Designing a minibinder against UPF0102 protein ACD_65C00206G0001

The target is the bacterial UPF0102 protein ACD_65C00206G0001.

Target sequence: MQNHGEKIAEKYLISLGYRILERNFRYKNWGEIDLICRYKNEFVFVEVRERNNLNFGRPEESVGREKFRKIARVARIYLSRNATDCDFRFEVVSIFNGKVYNLDTS

Starting binder sequence: QITDRTYIKILNAVSEQIRIAKRKGNKEAKEALKSLQQKVFELLEKEAKGGKPLTIEEMEKELNKLANKYKDPEVKKALRKAIRKIMKLLRKAQ

All structures and binding effects here are computed predictions, not experimental measurements.

1. Problem: Before ordering Tyr7 to Asn and Leu11 to Glu, both in the binder's first helix, should we expect binding to suffer? Solution: Yes, predicted binding suffers. Tyr7 rests against target Arg65 and Phe68, and Leu11 against Phe68 and Phe90. The mutant cannot be placed reliably, plausibly because polar replacements suit this aromatic patch poorly. The starting design remains the baseline.

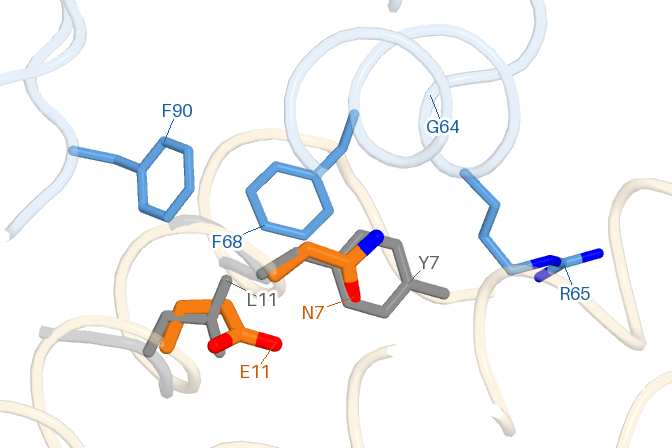
Binder Tyr7 to Asn and Leu11 to Glu near target Arg65, Phe68 and Phe90, with old side chains gray, new ones orange and target residues blue. Dashes in these pictures mark polar contacts in a single prediction; some don't hold up in repeat predictions, and the text doesn't count them.

2. Problem: Do Leu11 to Trp and Arg19 to Tyr, in the binder's first helix, leave affinity intact? Solution: No, predicted affinity drops sharply. With no dependable pose, the cause is uncertain. Tryptophan may be too bulky for leucine's place beside target Phe68 and Phe90, and tyrosine cannot reproduce Arg19's salt bridge to target Glu42. Neither is kept.

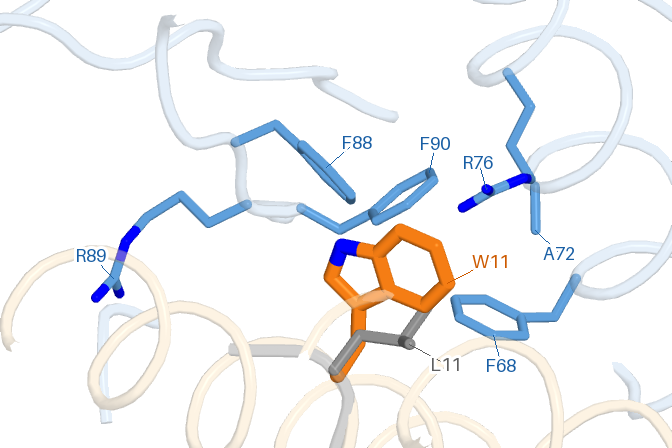
Binder Leu11 to Trp near target Phe68, Phe88 and Phe90.

3. Problem: Do Glu16 to Asp in the binder's first helix and Ala48 to Gly in its second improve complementarity? Solution: Yes, predicted binding improves. Glu16 has no lasting contact, whereas the shorter Asp16 forms a salt bridge with target Arg89. Position 48 stays clear of the target. The bridge is a plausible cause, though the substitutions are not tested separately. Both enter the baseline.

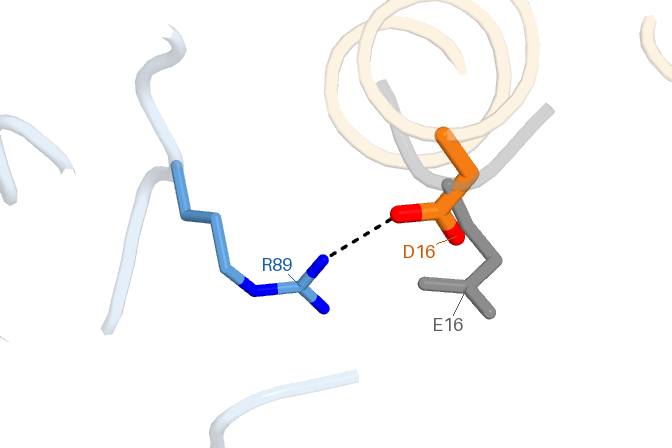
Binder Glu16 to Asp beside target Arg89.

4. Problem: Do Phe41 to Tyr and Glu47 to Leu, in the binder's second helix, improve or worsen binding? Solution: They greatly worsen predicted binding, leaving no trustworthy pose. Phe41 nestles among target Ala72, Arg76, Phe88 and Phe90, while Glu47 only grazes target Arg69. An added hydroxyl may fit badly in that largely nonpolar site, but Leu47 could also be responsible. The baseline stands.

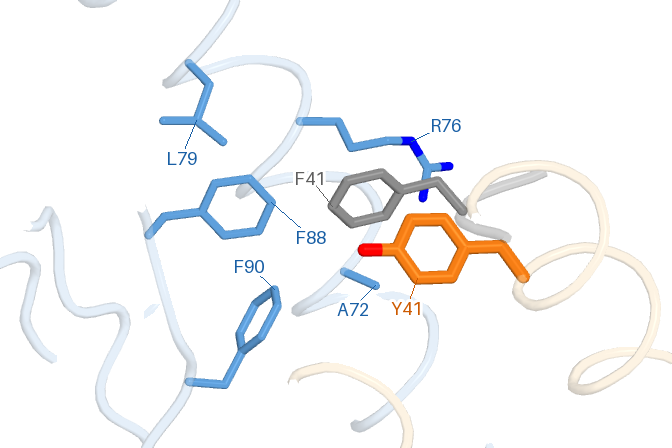
Binder Phe41 to Tyr among target Ala72, Arg76, Phe88 and Phe90.

5. Problem: Should we expect Arg5 to Trp in the binder's first helix and Phe41 to Met in its second to hurt binding? Solution: No, the prediction is essentially neutral. Position 5 trades a salt bridge with target Asp104 for nonpolar contact with target Val92 and Leu103. Met41 retains phenylalanine's partners except target Phe90, suggesting that a flexible hydrophobic side chain can serve here, although opposing effects could cancel. Neither is adopted.

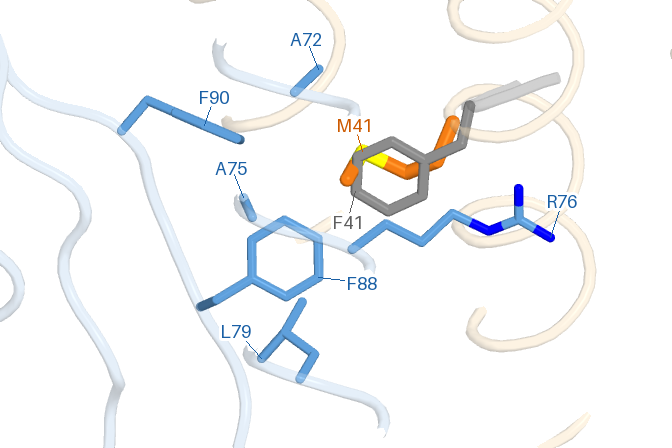
Binder Phe41 to Met among target Ala72, Arg76, Phe88 and Phe90.

6. Problem: Does affinity survive Gln38 to Asn and Glu47 to Arg in the binder's second helix? Solution: Yes, predicted affinity is about the same. Either amide at 38 just brushes target Arg76. Arg47 gains a salt bridge to target Glu66 but brings positive charge near target Arg69, and neighboring backbone hydrogen bonds to target Arg65 and Arg69 disappear. Gains and losses may offset each other. The baseline is unchanged.

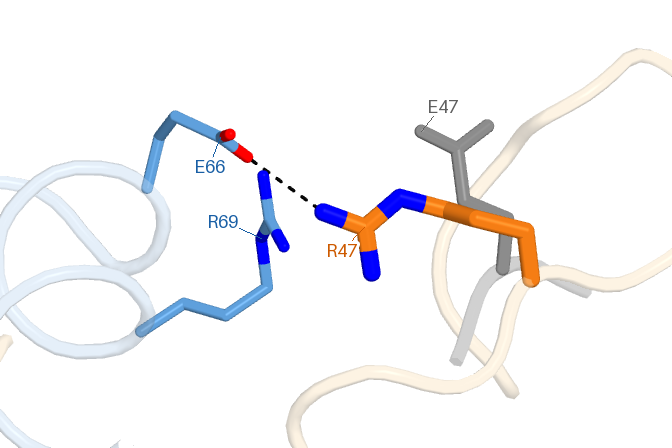
Binder Glu47 to Arg near target Glu66 and Arg69.

7. Problem: Does Arg5 to Tyr, early in the binder's first helix, improve the fit to the target? Solution: Yes, modelled binding improves. Arginine's salt bridge to target Asp104 gives way to a ring that lies against target Arg49 and Val92, with a hydrogen bond to Arg49. The benefit may come from these contacts or from removing a positive charge near Arg49. Tyr5 joins the baseline.

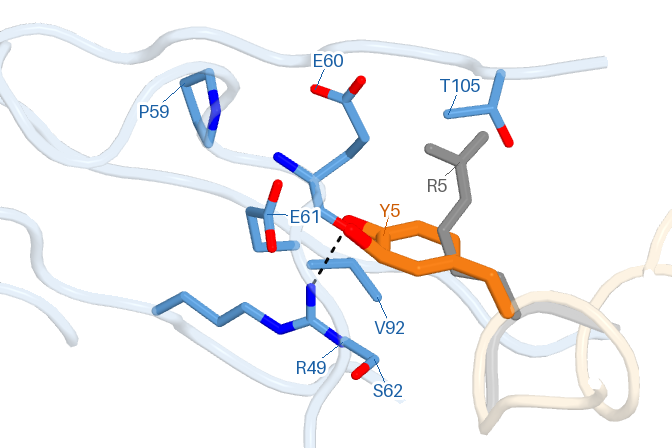
Binder Arg5 to Tyr near target Arg49 and Val92.

8. Problem: Is binding better or worse with Glu47 to Gln in the binder's second helix? Solution: It is predicted to be worse. Glu47 skims target Arg69, and Gln47 skims Arg65. Elsewhere, binder Tyr5 loses target Arg49, while binder Glu45 exchanges a backbone hydrogen bond for other contacts. Lost negative charge is an incomplete explanation, since the Arg47 mutant is tolerated, and the local contacts offer no better one. Glu47 stays.

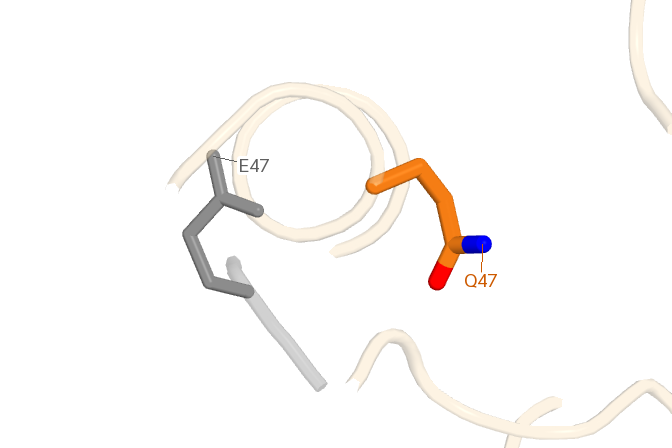
Binder Glu47 to Gln, with the old binder overlaid on the new pose and no target residue near enough to draw.

9. Problem: Before ordering Lys61 to Ala in the binder's third helix, should we expect a cost to binding? Solution: No, it is neutral in the prediction. Neither residue makes lasting contact with the target, which probably explains the tolerance. A salt bridge appears between binder Glu45 and target Arg73 without evident benefit. The baseline keeps Lys61.

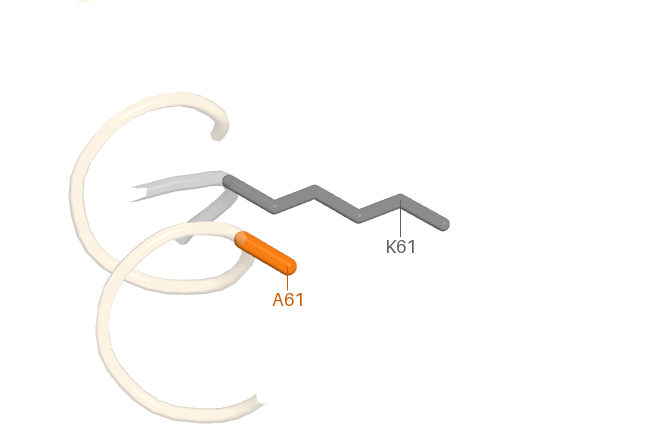
Binder Lys61 to Ala, with no target residue within drawing range.

10. Problem: Do Ile8 to Leu and Asp16 to Ile, in the binder's first helix, preserve affinity? Solution: No, computed affinity falls steeply. Leu8 still meets target Phe68 and Phe90, but Ile16 cannot form the salt bridge to target Arg89, and binder Tyr5 loses target Arg49. The missing bridge may contribute, as may the altered branching at 8. Both are discarded.

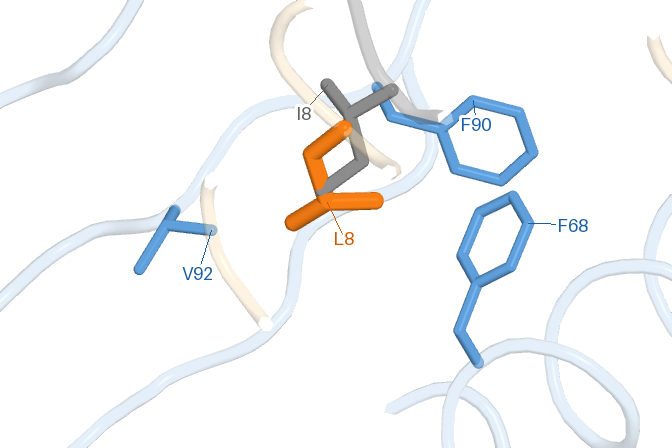
Binder Ile8 to Leu near target Phe68, Phe90 and Val92.

11. Problem: Does Arg19 to Lys in the binder's first helix improve complementarity? Solution: No, predicted binding is essentially unchanged. Lysine keeps the salt bridge to target Glu42 and settles against that residue, while still sitting near the like charge of target Arg89. Either long, positive side chain appears adequate. The baseline retains Arg19.

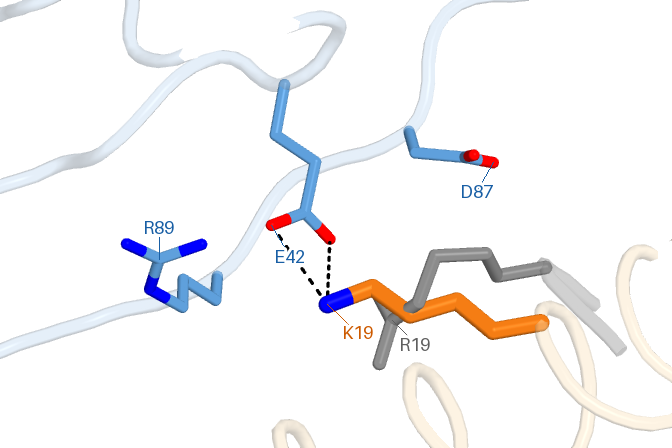
Binder Arg19 to Lys near target Glu42, Asp87 and Arg89.

12. Problem: Does Ser15 to Tyr, midway along the binder's first helix, help or harm binding? Solution: It harms predicted binding severely. Serine hydrogen-bonds to the backbone of target Phe88. Tyrosine instead hydrogen-bonds to target Glu42 and spreads across Asp87, Phe88 and Arg89, while binder Asp16 loses its bridge to Arg89. The large ring probably disturbs the helix's close approach to the strand, despite touching more residues. Ser15 stays.

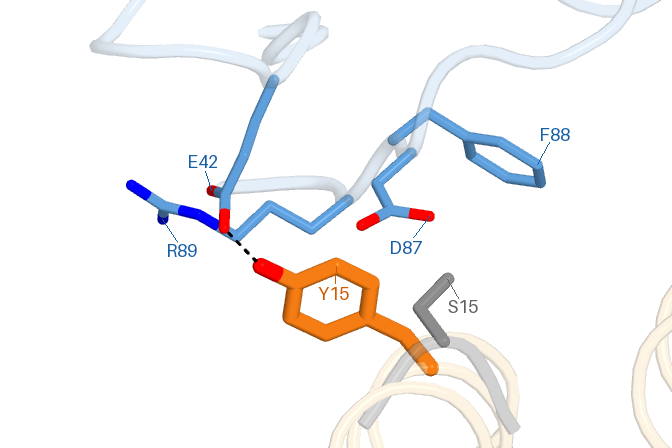
Binder Ser15 to Tyr near target Glu42, Asp87, Phe88 and Arg89.

13. Problem: Would ordering Leu11 to Arg and Asp16 to Glu, in the binder's first helix, mean sacrificing binding? Solution: Yes, predicted binding suffers badly, and no credible pose emerges. Arginine would put a charge where leucine meets target Phe68 and Phe90, and Glu16 may forfeit the bridge to target Arg89. Every Leu11 replacement accompanies a loss, suggesting a demanding site, though none is tested alone. The baseline holds.

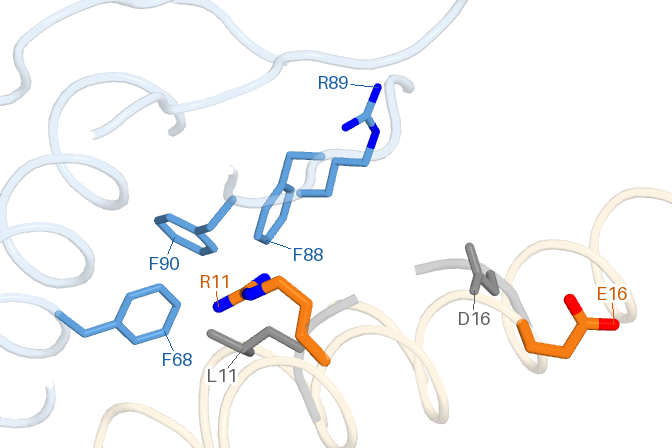
Binder Leu11 to Arg and Asp16 to Glu near target Phe68, Arg89 and Phe90.

14. Problem: Do Tyr5 to Gln in the binder's first helix and Gly51 to Ala in a binder loop leave affinity intact? Solution: Yes, predicted affinity holds. Gln5 only lightly touches target Arg49, Val92 and Asp104, and position 51 remains out of contact. Tyrosine's ring and hydrogen bond therefore seem dispensable, although new contacts with target Arg65 and Arg69 may compensate. Neither is carried forward.

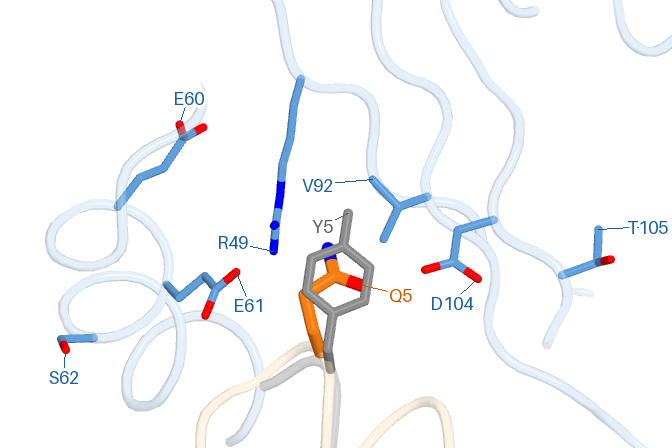
Binder Tyr5 to Gln near target Arg49, Val92 and Asp104.

15. Problem: Do Glu45 to Leu in the binder's second helix and Pro53 to Ala in the following loop improve the fit? Solution: No, modelled binding stays about level. Glu45 touches target Arg73 and makes a backbone hydrogen bond with Arg69. Leu45 lies against Arg69, Ala72 and Arg73, perhaps compensating through the arginines' nonpolar stems. Ala53, like proline, meets target Arg65. The baseline is unchanged.

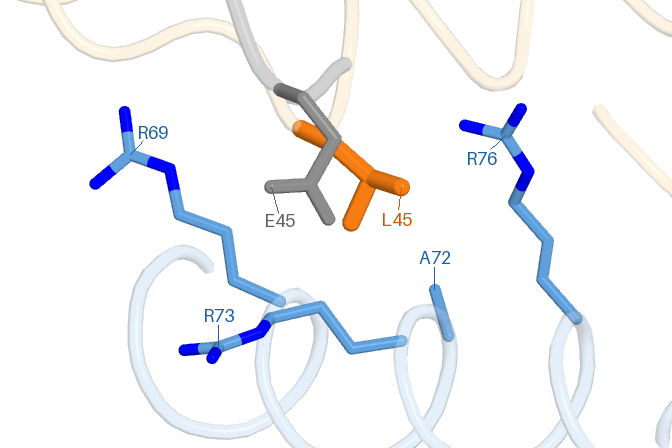
Binder Glu45 to Leu near target Arg69, Ala72 and Arg73.

16. Problem: Do Asp4 to Glu and Asp16 to Glu, in the binder's first helix, strengthen or weaken binding? Solution: They weaken predicted binding. Glu4 keeps the salt bridge to target Arg49 but shifts from target Phe68 to Gly64 and approaches the negative charge of target Glu47. Glu16 loses target Arg89. Charges are conserved, so length probably matters at one or both positions. Both aspartates stay.

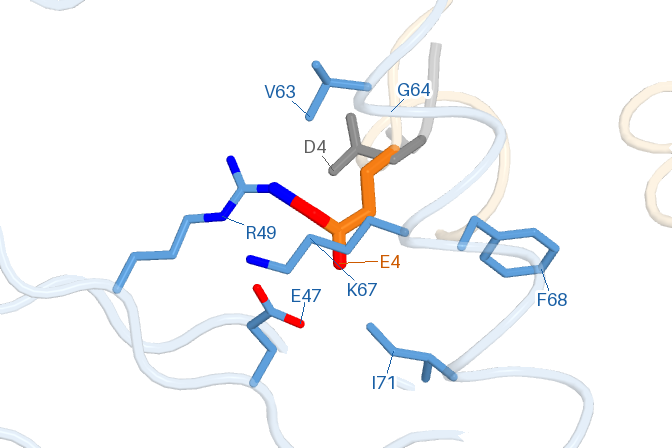
Binder Asp4 to Glu near target Glu47, Arg49, Gly64 and Phe68.

17. Problem: Should we expect Tyr5 to Arg in the binder's first helix and Lys30 to Asn in its second to hurt binding? Solution: Yes, predicted binding declines. Arg5 regains target Asp104 but gives up Arg49 and Val92, reversing an earlier favorable substitution. Asn30 loses lysine's salt bridge to target Asp85, and binder Lys22 loses its bridge to target Asp87, so the cost may be shared. Neither is kept.

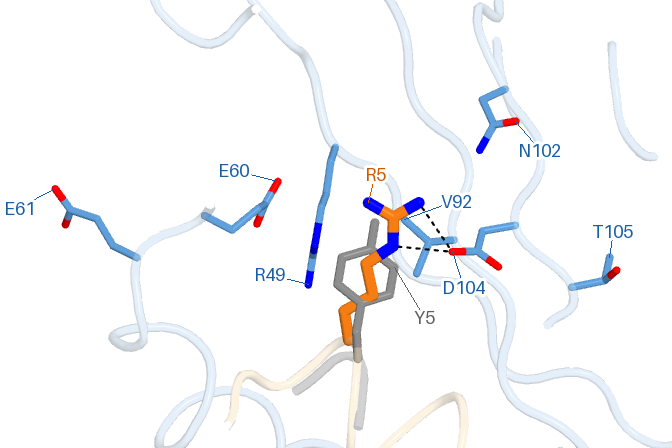
Binder Tyr5 to Arg near target Arg49, Val92 and Asp104.

18. Problem: Do Gln17 to Glu and Arg19 to Lys, in the binder's first helix, leave affinity as it is? Solution: No, predicted affinity increases. Lys19 again lies against target Glu42 and keeps the salt bridge. Since it is neutral alone, the gain points to Glu17 or the combination. Neither Gln17 nor Glu17 steadily touches the target, so direct contacts do not explain this. Both enter the baseline.

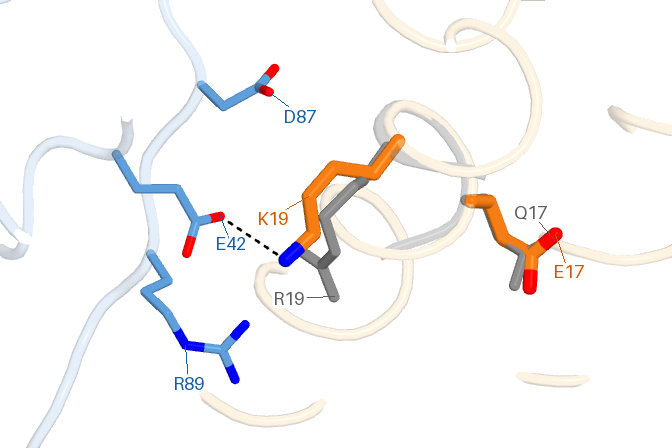
Binder Gln17 to Glu and Arg19 to Lys, with target Glu42, Asp87 and Arg89.

19. Problem: Do Lys30 to Arg and Leu44 to Ile, in the binder's second helix, improve complementarity? Solution: No, predicted binding worsens. Lys30 has no stable partner in this baseline, whereas Arg30 bridges to target Asp85 and Asp87. Ile44 keeps target Phe68 but loses leucine's contact and backbone hydrogen bond with Arg69. Branching nearer the backbone may cost more than the bridges provide, though neither substitution is isolated. The baseline stands.

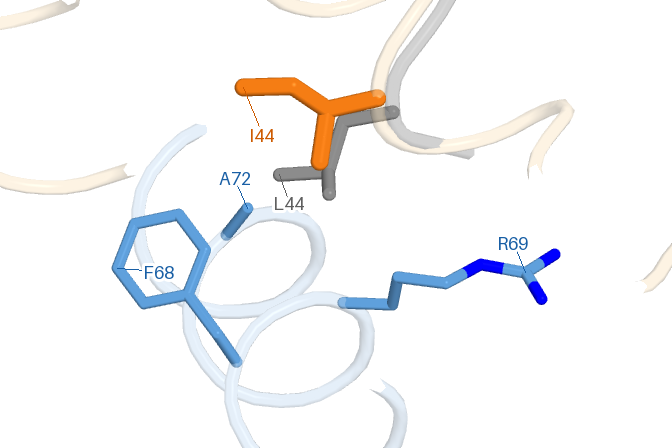
Binder Leu44 to Ile near target Phe68, Arg69 and Ala72.

The best design is mutant 18, which carries Arg5 to Tyr, Glu16 to Asp, Gln17 to Glu, Arg19 to Lys and Ala48 to Gly. It is predicted to bind far better than the starting design, with a confidently modelled interface.

Final binder sequence: QITDYTYIKILNAVSDEIKIAKRKGNKEAKEALKSLQQKVFELLEKEGKGGKPLTIEEMEKELNKLANKYKDPEVKKALRKAIRKIMKLLRKAQ

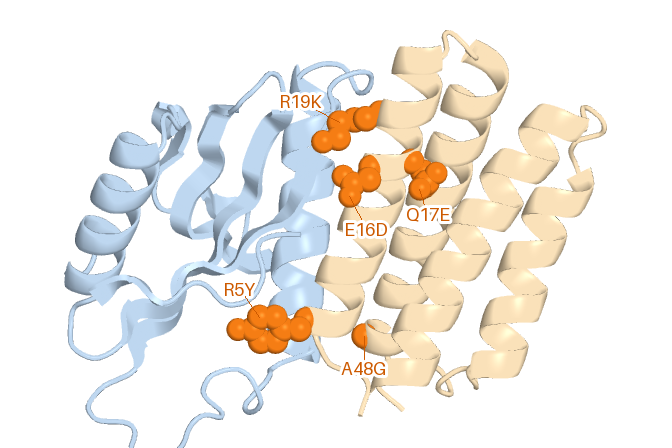
The final complex, with the target pale blue, the binder pale orange and side chains differing from the start as orange spheres.

The predictions favor a closely fitted hydrophobic center: binder Tyr7, Ile8, Leu11 and Leu44 around target Phe68, with Ile8 and Leu11 also reaching Phe90. Binder position 41 appears to need phenylalanine or methionine against target Ala72, Arg76 and Phe88. Binder Ser15 and Asn12 hydrogen-bond to the backbone of target Phe88 and Phe90, and small serine is strongly preferred over tyrosine at 15.

Around this center, the predictions favor short acids at binder 4 and 16 for target Arg49 and Arg89, lysine or arginine at 19 for target Glu42, and tyrosine or glutamine over arginine at 5. Binder Glu47, which bridges to target Arg65 and Arg69 in the final model, is preferred over glutamine, while binder 45 tolerates glutamate or leucine.

The predictions argue against charge or extra bulk at binder 11, a ring at 15, and assuming that similar side chains are interchangeable at 4, 8, 16, 41 or 44, although most of this evidence comes from paired substitutions.